Side chain choices in a minibinder against a Lacticaseibacillus DUF2642 protein

A tyrosine on a short helix is the landmark of this site on the DUF2642 domain-containing protein from Lacticaseibacillus. Around it lie a loop isoleucine, several charged side chains and the N-terminal stretch of the chain.

The target, possibly one domain of the full protein: MLMAQRTTEIISILEDALLTKRPVQIHTIDKRKLHGVIDAITPGQVKPYADRSTVTITTAKGETRVQEYAIAKIAWA

The starting minibinder: SNIDLSRLSREQQQRLVQIMRRHLQRLLREARRSGSRAARRRARRALRRYHRILEQMEDEELPDQFWGHFDMDELRELLFEDEEEEEEEEEEQ

Predicted structure:
Amino acid sequence: MLMAQRTTEIISILEDALLTKRPVQIHTIDKRKLHGVIDAITPGQVKPYADRSTVTITTAKGETRVQEYAIAKIAWA
Amino acid sequence: SNIDLSRLSREQQQRLVQIMRRHLQRLLREARRSGSRAARRRARRALRRYHRILEQMEDEELPDQFWGHFDMDELRELLFEDEEEEEEEEEEQ
Repeated sequence: MLMAQRTTEIISILEDALLTKRPVQIHTIDKRKLHGVIDAITPGQVKPYADRSTVTITTAKGETRVQEYAIAKIAWA
Repeated sequence: SNIDLSRLSREQQQRLVQIMRRHLQRLLREARRSGSRAARRRARRALRRYHRILEQMEDEELPDQFWGHFDMDELRELLFEDEEEEEEEEEEQ
């Protein structure tokens, strides 16, 4: 039985995906699906949440950005 | 229906963020207190609607002011329930 991902798991996968360039699938809070390779994780500069980074992803449709807090689920593709 | 943020001043957008925050907080409290599926569905719908509104804001600080009030692990659990319900009821258009 699957459980919802916790913030720590999401961050761990994001970091690993950035380093390895392995493709991921991201589901957002509003049910968008993003499939691609993570190019950058840009730390947020607004207090109080440093873990609210911006994630830059290259997909088949091009480069896009998603806020870390908007990620509902992430998995290896 | 989407809100046209270009027609709102920054002060009005900040007020909108506070209204949305207080509303979602109330819905989450009711969902926790009642344990009902209907209360959880209301909270999920508000969460998704407010995320869409916040995503349109150009000022990065306003969405952070909203999200900083919530436990994202709690919100992900709420969203996970919706995925299970939709898989059971989802129908092709």

All structures and effects here are computed, not measured, and reflect how a predictive model judges the interface. Each trial mutates the incumbent, the best binder so far.

Trial 1, R52→K/R76→Q, is predicted to destabilize the complex severely. Binder R52 only rests against target D30, but R76 hydrogen bonds to target T7 and the I71 backbone while lying against I10 and A72. The mutant cannot be placed reliably. Losing arginine's reach at 76 is the likelier cause, though neither mutation is tested alone.

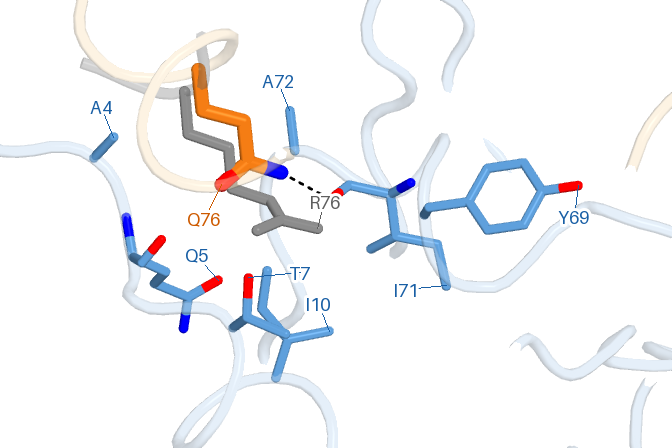
R76→Q near target T7, I10, I71 and A72, with the old side chain gray, the new one orange and target residues blue. Throughout, dashed lines are the polar contacts of just the one model drawn; some don't hold up in repeat predictions, and the text doesn't count them.

Trial 2 is L47→A/R48→M, and predicted binding is weaker. Alanine hardly reaches target I29, which leucine covered. Methionine lies against target D30 and K31 but lacks arginine's hydrogen bond to the I29 backbone, so both mutations may loosen the hold on one loop.

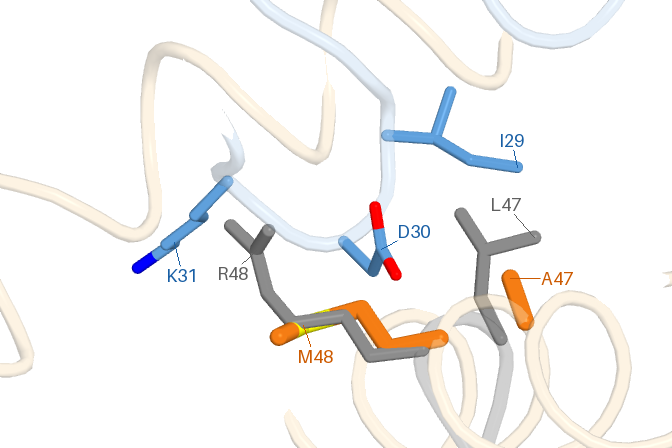
L47→A and R48→M beside target I29, D30 and K31.

Trial 3, H51→Y/E61→I/R76→E/F80→L, is strongly disfavored by the calculation. In the incumbent, H51 meets target I29, D30 and A70, E61 grazes target V46, and F80 covers target L2, M3 and A4. No dependable structure emerges to apportion blame, although glutamate at 76 could not donate arginine's hydrogen bonds.

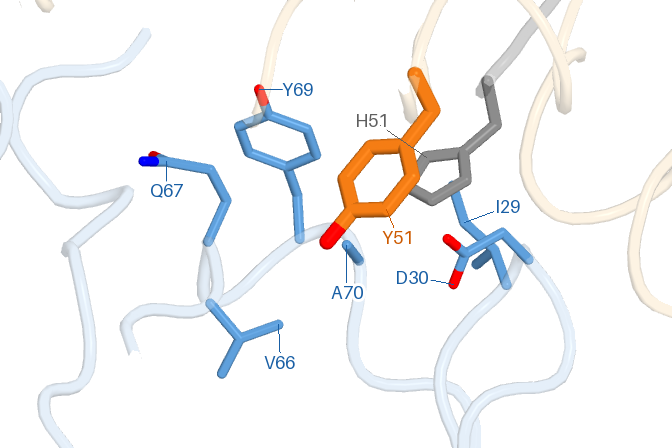
H51→Y among target I29, D30, Y69 and A70.

For trial 4, D64→Y/D73→Q, the predicted effect is negative. Binder D64 has little contact to lose, whereas D73 forms a salt bridge with target R6 and hydrogen bonds to the side chain and backbone of T7. Removing that charge may be the cost, but the new geometry is uncertain.

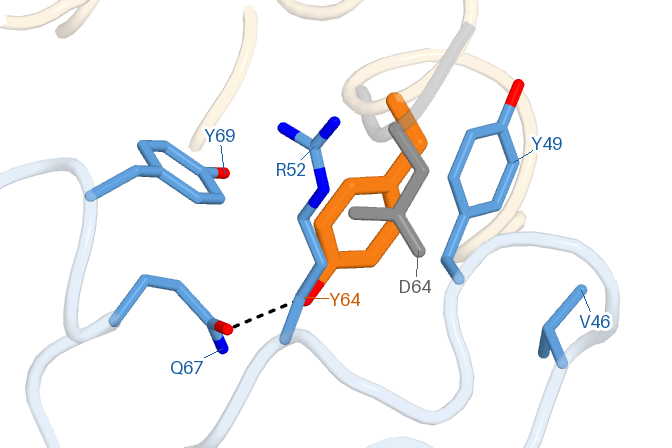
D64→Y near target V46, Y49, R52 and Y69.

Trial 5, R76→L/E77→D, gives much weaker predicted binding. Leucine's side chain cannot hydrogen bond to target T7 or I71, and aspartate shortens a residue that touches target A4. The model finds no convincing arrangement, as with the other replacements of R76, which points to that arginine.

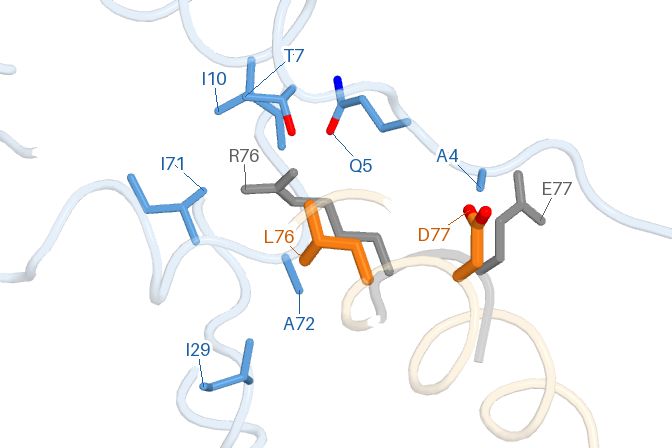
R76→L and E77→D with target A4, T7, I10 and I71.

Trial 6, D64→F/W67→F, is predicted to stabilize the complex and becomes the incumbent. Where aspartate only brushed the surface, F64 nestles against target V46, Y49, R52 and Y69, while F67 keeps tryptophan's contacts with target I29 and Y69. The binder shifts, bringing P63 onto target Y69 and F80 onto I29 and A72, at the expense of contacts from binder H51, E77 and L79. Filling a tyrosine-lined patch with a ring plausibly helps, though the smaller residue at 67 may contribute.

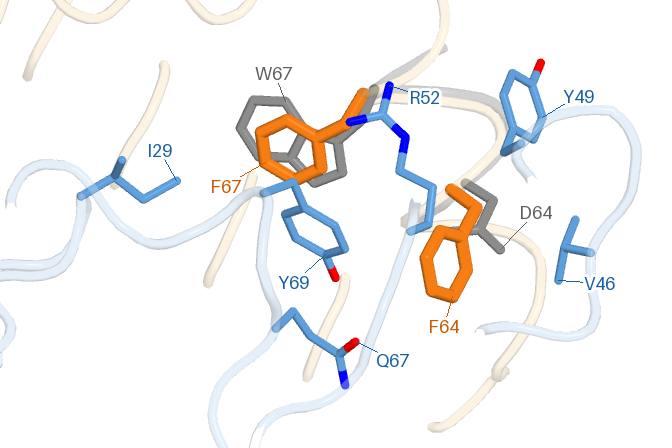
D64→F and W67→F with target I29, V46, Y49, R52 and Y69.

Trial 7, E55→R/P63→G/Q65→M/E88→D, is favored by the calculation, and all four mutations carry forward. Binder E55 sat near the like charge of target D30. Arginine makes a salt bridge there instead, despite lying against the positive target R32. G63 largely gives up target Y69, M65 still meets target Y49, and position 88 has no lasting contact either way. Binder E60 also gains a salt bridge with target R65, so better charge pairing is a reasonable reading.

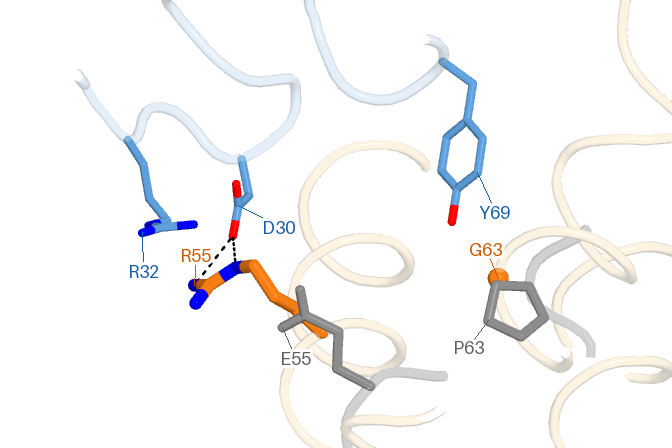
E55→R and P63→G with target D30, R32 and Y69.

Trial 8, F64→H/F80→I, is predicted to destabilize the complex. Histidine hydrogen bonds to target Q67 but loses V46. Isoleucine reaches only target A4, where phenylalanine spanned M1 through A4. Both mutations shed nonpolar contact, which new polar contacts apparently do not repay.

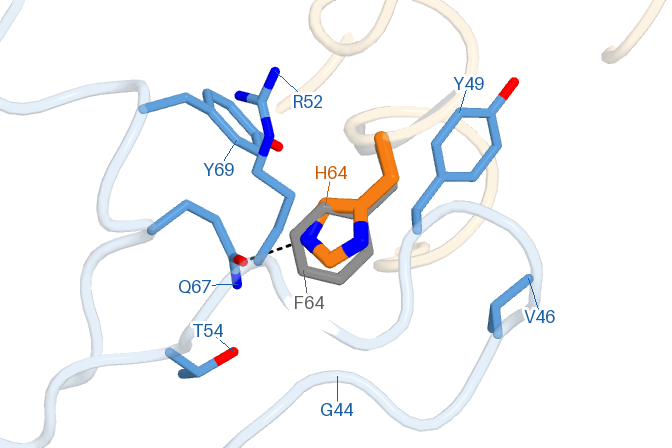
F64→H among target V46, Y49, R52, Q67 and Y69.

With M65→L/D73→A in trial 9, the predicted effect is strongly negative. Leucine is a mild change beside target Y49, but alanine removes the carboxylate that engages target R6 and T7. That makes D73 the main suspect, although the mutant's placement is too uncertain to inspect.

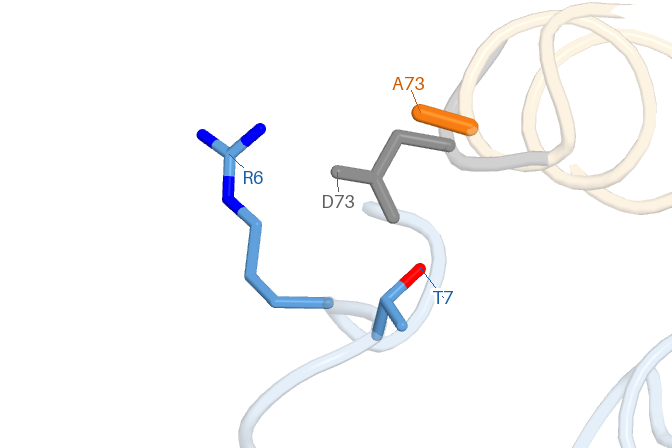
D73→A beside target R6 and T7.

Trial 10 combines R55→H/F64→L/F67→I/D73→Q, and predicted binding is far weaker. The set removes the charges paired with target D30 and R6 along with both phenyl rings on target Y69. No trustworthy complex results, and the losses cannot be separated.

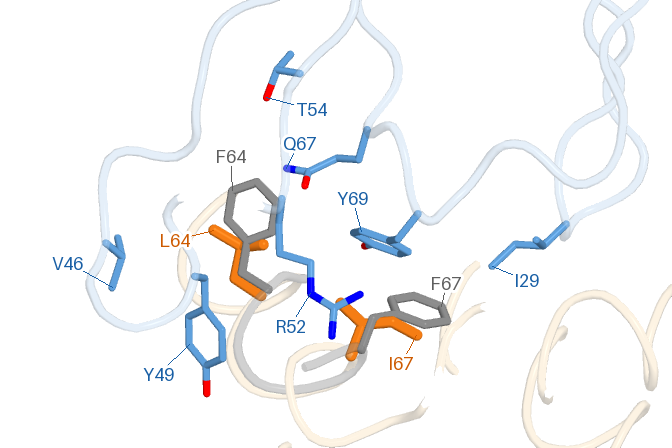
F64→L and F67→I with target I29, Y49, R52 and Y69.

Trial 11, F67→L/E86→L, is heavily disfavored. Binder F67 bridges target I29 and Y69, whereas leucine keeps only Y69. Position 86 loses a marginal contact with target K31, and binder H51 loses its hydrogen bond to target D30 and its contact with A70. The ring seems to support the packing around it.

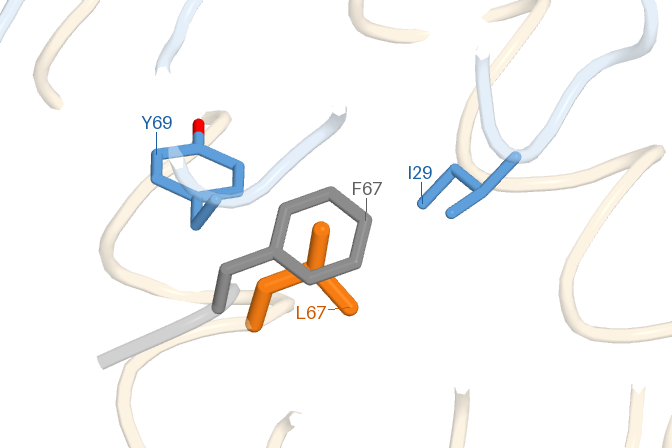
F67→L with target I29 and Y69.

Trial 12, L47→V/E60→S, is predicted to destabilize the complex greatly. Valine only skims target I29, as alanine did, and serine cannot keep the salt bridge with target R65. Binder R76 also loses a hydrogen bond to the target E68 backbone. Either shortened side chain could be responsible.

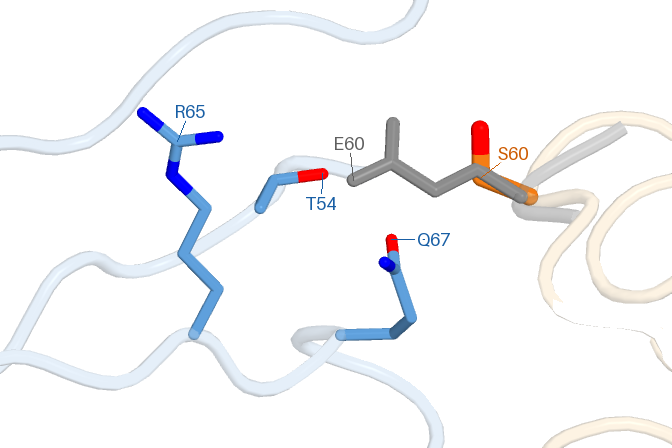
E60→S near target T54, R65 and Q67.

In trial 13, H51→Y/M72→L, predicted binding is stronger, and the pair joins the incumbent. Tyrosine gives up histidine's hydrogen bond to target D30 but still lies against I29, D30 and A70, and adds Y69. L72 keeps target Y69 and adds R52, while binder E86 forms a salt bridge with target K31. Fuller enclosure of Y69 may explain the gain. Since trial 3 also contained Y51, its poor result probably came from the other mutations or the earlier background.

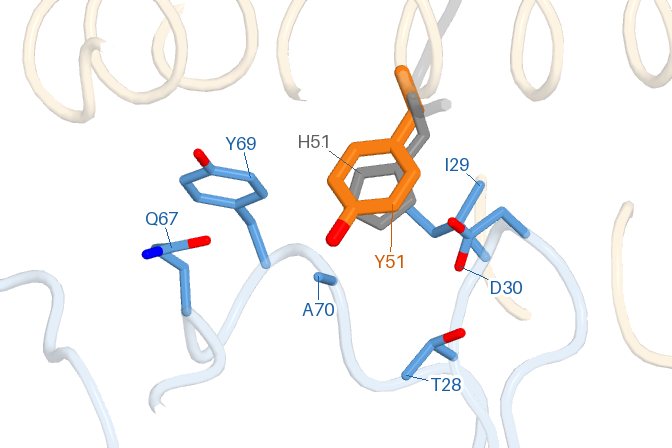
H51→Y with target I29, D30, Q67, Y69 and A70.

Trial 14, G68→L/L72→W, leaves predicted binding about the same, so the incumbent stays. Binder L68 reaches target P48, Y49 and R52, and W72 adds target E68, while the bridge from binder E86 to target K31 disappears. The contacts do not clearly explain why the extra packing earns nothing.

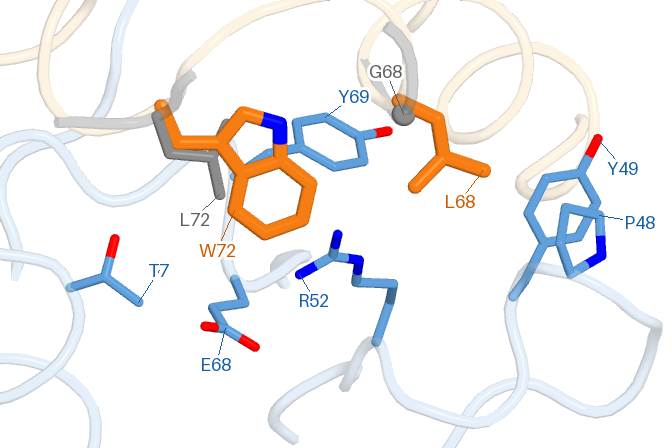
G68→L and L72→W with target P48, Y49, R52, E68 and Y69.

Trial 15, E61→I/G63→W/M65→V/E86→Y, has a large negative predicted effect. Tryptophan gains target Q67 and Y69, but binder E60 loses its bonds to target R65 and Q67, and binder Y51 leaves Y69, perhaps through crowding. I61 and V65 make no persistent contact, and Y86 forfeits the salt bridge with target K31.

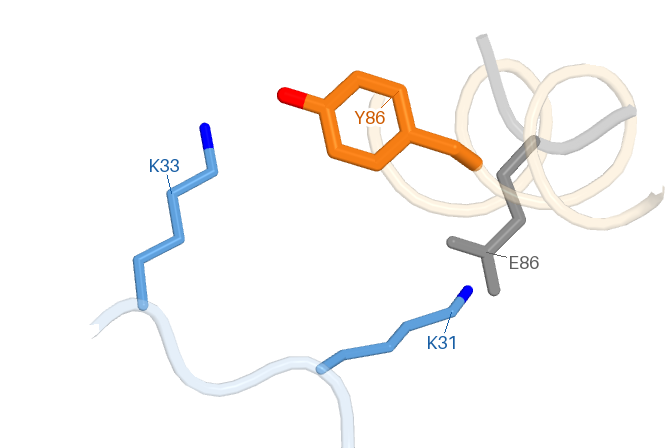
E86→Y near target K31 and K33.

Trial 16, E60→K/F67→L, makes predicted binding much weaker. Lysine loses glutamate's links to target R65 and Q67 and brings a positive charge toward that arginine. L67 again misses target I29, and the hydrogen bond from the binder backbone at 67 to target R52 is gone. Both mutations probably cost something.

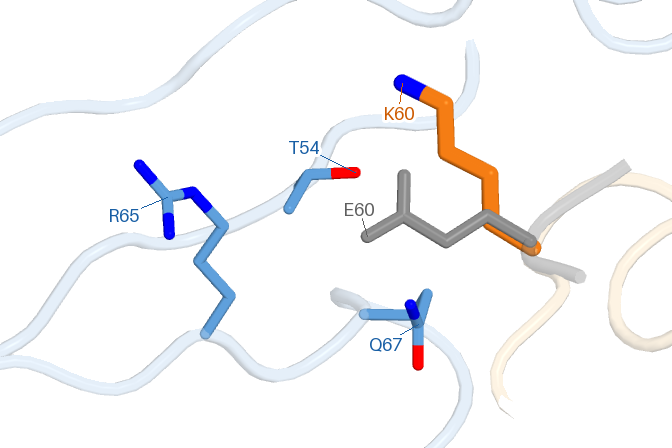
E60→K near target T54, R65 and Q67.

The best design is the incumbent from trial 13, carrying H51→Y/E55→R/P63→G/D64→F/Q65→M/W67→F/M72→L/E88→D. Its interface is modelled with confidence, and its predicted binding is far stronger than that of the starting design.

Its sequence: SNIDLSRLSREQQQRLVQIMRRHLQRLLREARRSGSRAARRRARRALRRYYRILRQMEDEELGFMFFGHFDLDELRELLFEDEEEEEDEEEEQ

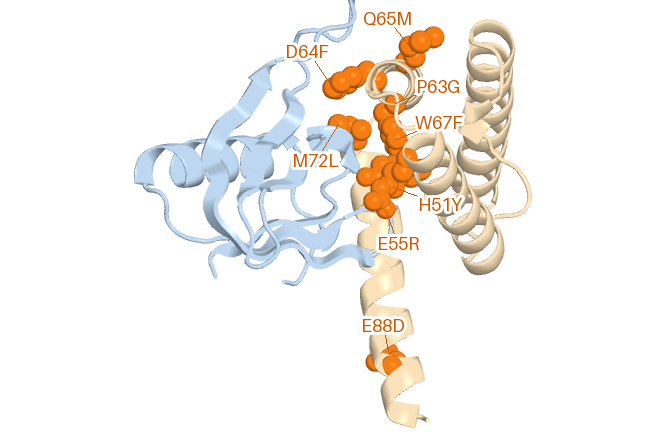
The final complex, with the target pale blue, the binder pale orange and side chains that differ from the start as orange spheres.

Because the mutations came in groups, preferences at single positions are inferences. The predictions favor an aromatic center on the binder: Y51 and F67 spanning target I29 and Y69, and F64 in the patch formed by target Y49, R52 and Y69. Leucines at binder 47 and 72 flank that center, and F80 covers the target's N-terminus.

Around it they favor matched polar groups: binder R76 bonding to target T7 and nearby backbone, D73 at target R6 and T7, R48 at the target I29 backbone, R55 opposite target D30, E60 opposite target R65, and acidic residues near target K31. They disfavor sets that replace binder R76, D73 or E60, shorten L47, or trade the phenylalanines for aliphatic side chains, and they show no benefit from added bulk at 68 and 72.